Side-chain preferences of a nanobody modelled against a DUF971 protein

The target was a DUF971 domain-containing protein from the Terrabacteria group. Its site lay mostly on strands, one stretch running from Ala18 to Arg23 and another from Asn77 to Pro81, with residues 87 to 90, Asp32 and the helical Trp102 also contributing. All structures and effects on binding described here were computed, and none was measured.

Target sequence: MKGSSRPVAFDARDRTTAVDLRRVGDKALEVDWKDGSTSVIGLWLIRVSCGCAVCCNELTGEPLLDPDTVPLDIRANRIAPVGNYAITFEWSDGHDTGIYPWELIRELAD

Starting nanobody: QVQLQESGGGLVQAGGSLRLSCAASGSISNAWAIGWYRQAPGKEREFVAGINIFGRTKYADSVKGRFTISRDNAKNTVYLQMNSLKPEDTAVYYCAVEQYWSFGGGRYEESAMDYWGQGTQVTVSS

Structure prediction before any mutation:
């Protein structure tokens, strides 16, 4: 069969369905996705993108976190899954209230 | 704390099959990885098979195509289906769980595993 290699039965959620997660040094994560692609995302970028009530105004959506206050060498002391849809971190700056959906992780990597 | 108990070991003829079970006392649905390891007499413990939280599996080369790992989160149980058994598969088999992502070890390295079972003996006669 010749022509477009675009998967016809491709589930759009495959782009944001993680199938593996690895560390890259102490500053980045590598995610394999069900669509066969791989992303590498820096921890600093994930941290500054936190959408929790401390980091983001829940009424307006405006960021409350100043990215310049987050060290470039931020580390994750613990990484935990949240159901099948997200991950959470205990950050080296003491912050631990963020939930990061896989869709956000993919968006940050693109 | 999670306690792990393996079962299903025993004596089997070469070419036969066994299914090992690893029952957990607490939830393992959020474990990053679950693995099976084995230790033959006089040898170092070695990785056999693993399954991560996303369902991706990994196998030691010596067991690929013969062994299948699976999990049943509702029963808090992990299985190892062992087919086409060989005398060199004789060992004590352990299950282990990575509950927390540590920075000291890679996936399926023993140092990454937080909880270990007691082991079950598998003996394959020729």
């Amino acid at each position: 069969m010749k022509g477009s290699s675009r998967p016809v039965a491709f589930d759009a959620r495959d782009r944001t369905t993680a199938v593996d997660l690895r560390r890259v040094g102490d500053k980045a994560l590598e995610v394999d996705w069900k669509d066969g692609s791989t992303s590498v995302i820096g921890l600093w970028l994930i941290r500054v993108s936190c959408g929790c009530a401390v980091c983001c105004n829940e009424l307006t959506g405006e960021p409350l976190l100043d990215p310049d206050t987050v060290p470039l060498d931020i580390r994750a002391n613990r990484i935990a899954p949240v159901g099948n849809y997200a991950i959470t971190f205990e950050w080296s700056d003491g912050h631990d209230t963020g939930i990061y959906p896989w869709e956000l992780i993919r968006e940050l990597a693109d | 704390q999670v306690q792990l108990q393996e079962s299903g070991g025993g004596l089997v003829q070469a070419g036969g099959s066994l299914r090992l079970s690893c029952a957990a006392s607490g939830s393992i649905s959020n474990a990053w990885a679950i693995g099976w390891y084995r230790q033959a007499p006089g040898k170092e413990r070695e990785f056999v098979a693993g399954i991560n939280i996303f369902g991706r599996t990994k196998y030691a080369d010596s067991v690929k195509g013969r062994f299948t790992i699976s999990r049943d989160n509702a029963k808090n149980t992990v299985y190892l289906q062992m087919n086409s058994l060989k005398p060199e598969d004789t060992a004590v088999y352990y299950c282990a769980v990575e509950q927390y992502w540590s920075f000291g070890g890679g996936r399926y390295e023993e140092s990454a595993m937080d909880y270990w079972g007691q082991g079950t003996q598998v003996t394959v006669s020729s």

Residues were numbered sequentially along each chain, without an antibody scheme. In the starting model, the binder's CDR1 placed Trp32 against target Leu21 and Ile79 to Pro81. CDR2 brought Phe54 to target residues 18 to 21 and Trp102, while Arg56 paired with target Asp20 and Asp32. CDR3 contributed Tyr100, Trp101, Phe103 and Arg107. Each mutant was built on the best design so far, called the template, and compared with it. All mutations were in the binder.

Phe54Arg with Phe103Tyr was predicted to weaken binding greatly. Phe54 had rested on target Ala18 to Leu21 and Trp102, and Phe103 on target Arg23, Ala76 and Asn77, but the mutant could not be placed reliably. A charge on the largely nonpolar patch at 54 seemed the likelier cause, although the added hydroxyl at 103 could not be excluded.

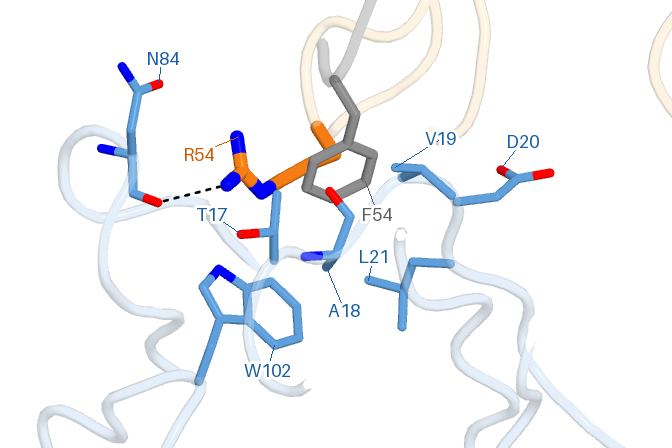
Phe54Arg near target Val19, Asp20, Leu21 and Trp102, with the old side chain gray, the new one orange and the target's residues blue. These views use one predicted model apiece and draw its polar contacts as dashes; the text counts only contacts that most of the models share.

With Phe103Arg alone, computed binding went up, and this mutant became the template. The arginine only grazed target Arg23, giving up the ring's other contacts, while binder Arg107 exchanged its salt bridge to target Asp20 for a hydrogen bond to the Arg23 backbone. These contacts did not readily explain the gain, but they suggested that a ring at 103 was dispensable.

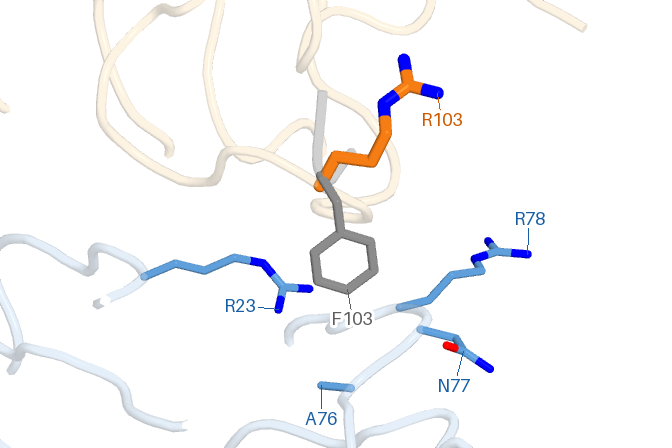
Phe103Arg beside target Arg23, Ala76, Asn77 and Arg78.

Gly105Pro, further along CDR3, was predicted to weaken binding. The glycine had shared a backbone hydrogen bond with target Arg23, whereas proline, which has no amide hydrogen and restricts the backbone, made no lasting contact. Binder Asn52 and Arg107 also lost hydrogen bonds to the target backbone, and Arg103 approached the like charge of target Arg75. The loop had apparently settled less favorably.

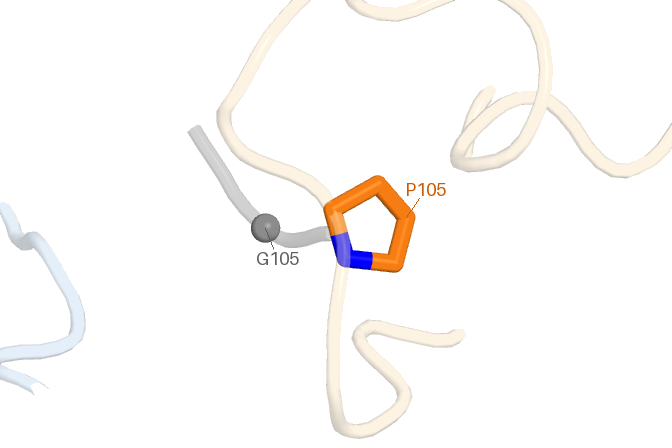
Gly105Pro, with the old binder laid onto the new pose and no target residue near enough to draw.

Combining Ile53Val and Tyr100Pro sent computed binding sharply down. Valine still met target Pro81, and the proline lay against target Ala80 where tyrosine had met Arg78. Binder Trp32 lost its hydrogen bond to the target Ile79 backbone, and Trp101 left target Leu21. The loss of these anchors may have mattered, but it could not be assigned to either mutation.

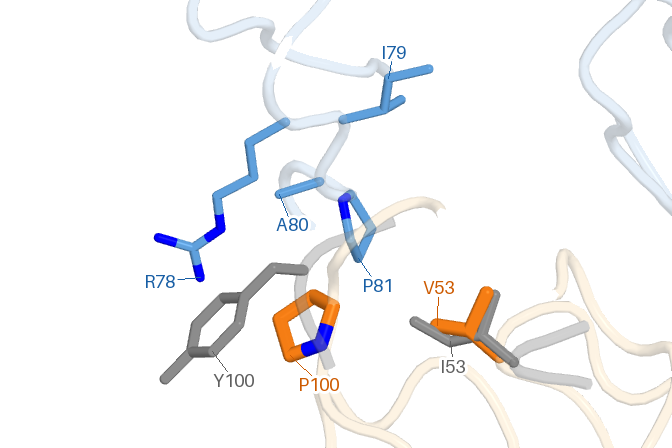
Tyr100Pro and Ile53Val by target Arg78, Ile79, Ala80 and Pro81.

Tyr100Pro together with Gly105Pro was predicted to strengthen binding, and both were carried forward. Pro100 touched target Ile79 to Pro81 only lightly, as Pro105 did Leu21. The larger change was at binder Trp101, which moved off target Leu21 and gained Arg78, Ala80 and Thr88. Since each proline had appeared in a poorer mutant, the benefit depended on context. Together they may have shaped CDR3 so that the broad indole ring could lie across the strands.

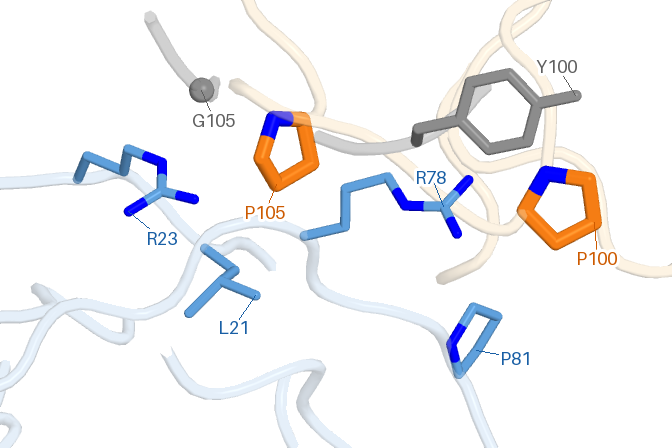
Gly105Pro and Tyr100Pro with target Leu21, Arg23, Arg78 and Pro81.

For Asn30His with Gly104Ile, computed binding fell steeply. Asn30 had only brushed target Pro81, and Gly104 target Arg23, yet no dependable complex emerged. Such slight contacts explained little. A branched side chain at 104 might have strained the loop, but the histidine could equally have been responsible.

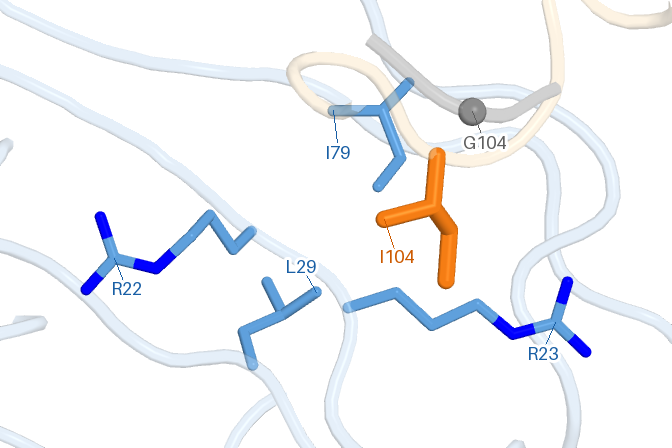
Gly104Ile near target Arg22, Arg23, Leu29 and Ile79.

Ile53Met and Arg103Phe were predicted to weaken binding considerably. Methionine kept the contact with target Pro81. The restored phenylalanine retained the backbone hydrogen bond that Arg103 made to target Arg23 in this template, and also spread over Leu21 to Arg23 and Ile79. Meanwhile binder Trp101 lost target Ile79, Ala80 and Thr88. The two rings may have competed for space, consistent with the earlier gain on removing Phe103, although the methionine's part was unresolved.

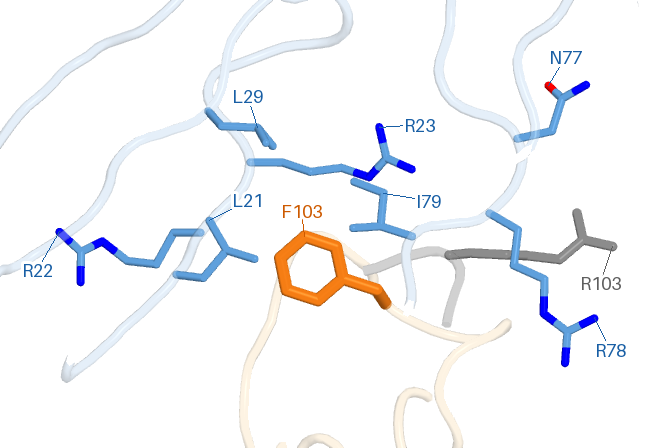
Arg103Phe among target Leu21, Arg22, Arg23 and Ile79.

Pro100Phe on its own brought computed binding far down. The ring lay on target Arg78 and Ala80, making fuller contact than the proline, but binder Trp101 lost Arg78 and returned to Leu21. Binder Asn52 also lost its hydrogen bonds to target Val19 and Asp20, and new contacts from CDR1 did not compensate. Position 100 thus seemed to matter more for arranging its neighbors than for its own contact.

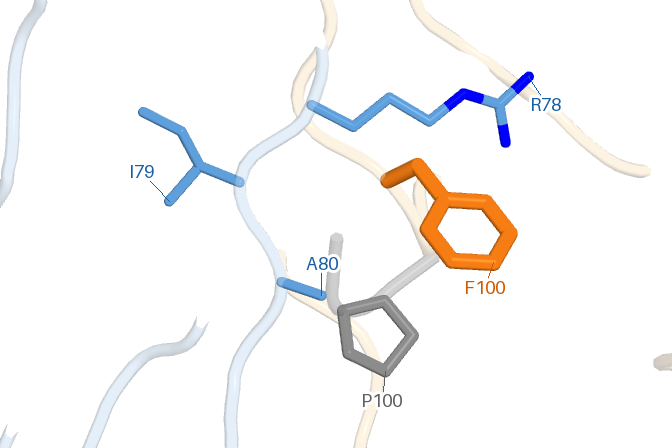
Pro100Phe by target Arg78, Ile79 and Ala80, with the old binder laid onto the new pose.

A large weakening of binding was predicted for Ile53Leu with Ser102Asn. Leucine still reached target Pro81, but the backbone hydrogen bond between Ser102 and target Ile79 gave way to a glancing contact, and binder Trp101 lost target Phe89. The larger asparagine may have kept the backbones apart. However, every replacement of Ile53 had accompanied a large loss, so the leucine remained suspect too.

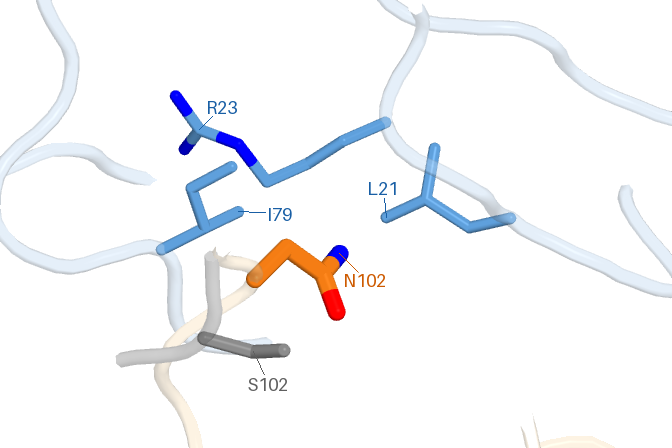
Ser102Asn near target Leu21, Arg23 and Ile79, with the old binder laid onto the new pose.

Computed binding dropped heavily with Asn30Thr and Arg56Glu, and the mutant's position on the target was uncertain. Asn30 had made little contact, whereas Arg56 had formed salt bridges with target Asp20 and Asp32. Glutamate would face two carboxylates with a third, making repulsion the natural inference, though the mutation was not tested alone.

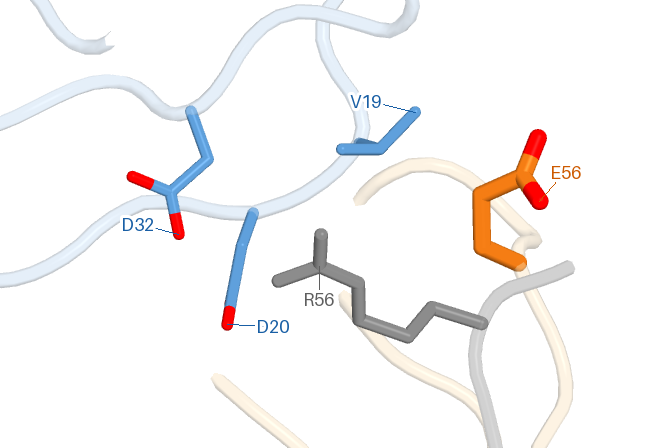
Arg56Glu facing target Val19, Asp20 and Asp32.

Phe54Gly plus Ser102Gly was predicted to weaken binding severely, and gave no trustworthy pose. The first mutation removed the ring covering target Ala18 to Asp20 and Trp102. The second could in principle have kept the backbone bond to target Ile79, but added flexibility there. Lost packing, a looser loop or both could have accounted for the result.

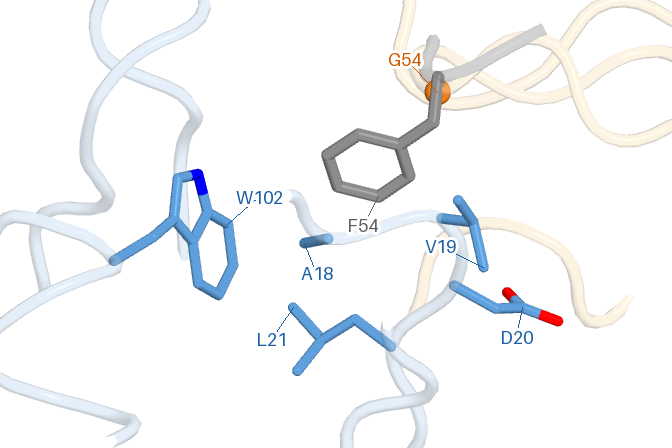
Phe54Gly with target Ala18, Val19, Asp20 and Trp102, the mutant laid onto the earlier design's pose.

Phe54Met with Pro105Arg likewise took computed binding far down, with no reliable placement. Methionine is hydrophobic but lacks the flat, rigid face that Phe54 presented to the target. Pro105 had hardly met target Leu21, so any cost of replacing it more probably came from loop shape or the added charge. The two effects could not be separated.

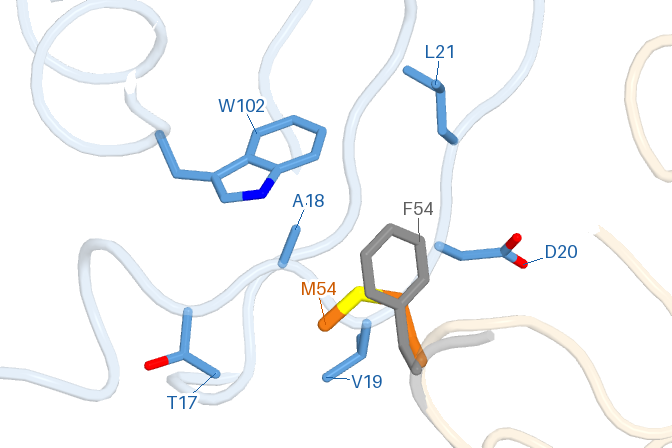
Phe54Met with target Ala18, Val19, Asp20 and Trp102, the mutant laid onto the earlier design's pose.

Gln99Gly and Gly104Arg were predicted to strengthen binding, and the pair entered the template. Position 99 made no persistent target contact before or after. Arg104 lay against target Arg23 despite their like charges, and binder Asn52 lost its hydrogen bond to target Asp20. Arginines can stack through their flat guanidinium groups, which may have helped, but glycine at 99 could also have eased the loop's conformation.

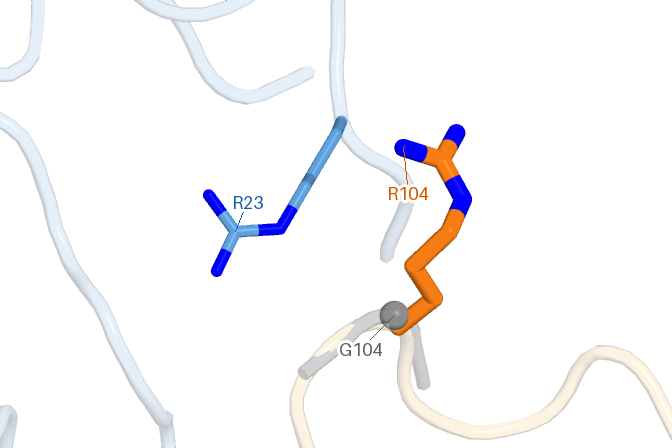
Gly104Arg alongside target Arg23.

The single mutation Trp32Tyr was predicted to weaken binding greatly, leaving the docking in doubt. Trp32 had spanned target Leu21, Ile79, Ala80, Pro81 and Ile87 and was hydrogen bonded to the Ile79 backbone. Tyrosine, with a smaller ring and a differently placed donor, presumably could not both cover this hydrophobic surface and make that bond.

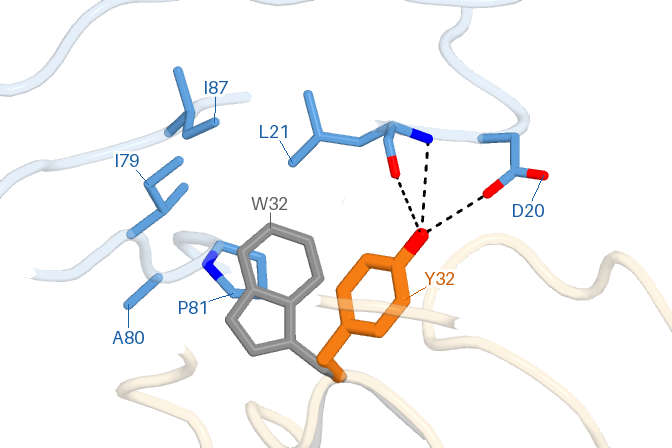
Trp32Tyr against target Leu21, Ile79, Ala80, Pro81 and Ile87.

With Phe54Leu, computed binding went down. Leucine kept the contacts with target Ala18, Val19, Asp20 and Trp102 and added Asn84, while binder Asn52 regained its bond to Asp20. The contacts therefore did not explain the decline. An aromatic face perhaps fitted this patch more closely than an aliphatic side chain could.

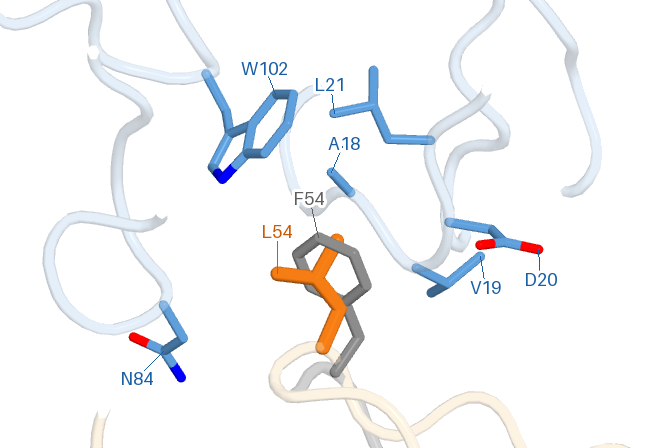
Phe54Leu among target Ala18, Val19, Asp20, Asn84 and Trp102.

Phe54Ile with Trp101Phe produced a steep fall in computed binding and no credible complex. Isoleucine again removed the ring at 54, and phenylalanine shrank the side chain that had covered target Arg78 to Ala80 and Thr88 to Glu90. Both plausibly reduced packing, but their shares were unknown.

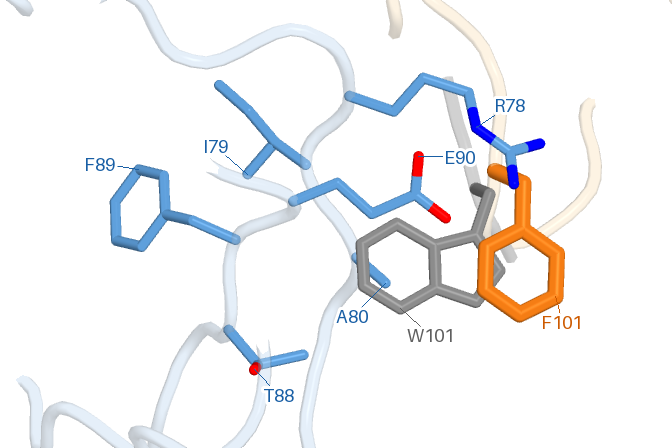
Trp101Phe by target Arg78 to Ala80 and Thr88 to Glu90, the mutant laid onto the earlier design's pose.

The best design overall carried Gln99Gly, Tyr100Pro, Phe103Arg, Gly104Arg and Gly105Pro, all in CDR3. It was predicted to bind far more strongly than the starting nanobody, and its interface was modelled with confidence.

Final nanobody: QVQLQESGGGLVQAGGSLRLSCAASGSISNAWAIGWYRQAPGKEREFVAGINIFGRTKYADSVKGRFTISRDNAKNTVYLQMNSLKPEDTAVYYCAVEGPWSRRPGRYEESAMDYWGQGTQVTVSS

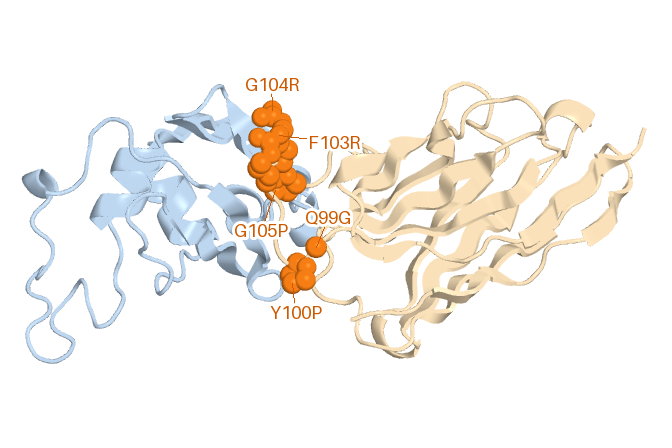
The whole final complex, with the target pale blue, the binder pale orange and the side chains that differ from the start as orange spheres.

The predictions favored a binder with three aromatic anchors: Trp32 on the hydrophobic surface around target Ile79 and Pro81, Phe54 between target Val19 and Trp102, and Trp101 across target Arg78 to Ala80 and Thr88 to Glu90. Single mutations supported the first two, while the evidence for Trp101 was indirect. The preferred design also kept Ile53 on target Pro81, offered Arg56 and Arg107 to the acidic spot around target Asp20, and made backbone hydrogen bonds from Ser102 to target Ile79 and from Arg103 to target Arg23. In CDR3, the models favored prolines at 100 and 105 together, arginine at 103, and Gly99 paired with Arg104. They argued against shrinking the anchors, placing a negative charge opposite the aspartates, or adding rings at 100 or 103 that made contacts of their own at the apparent expense of Trp101.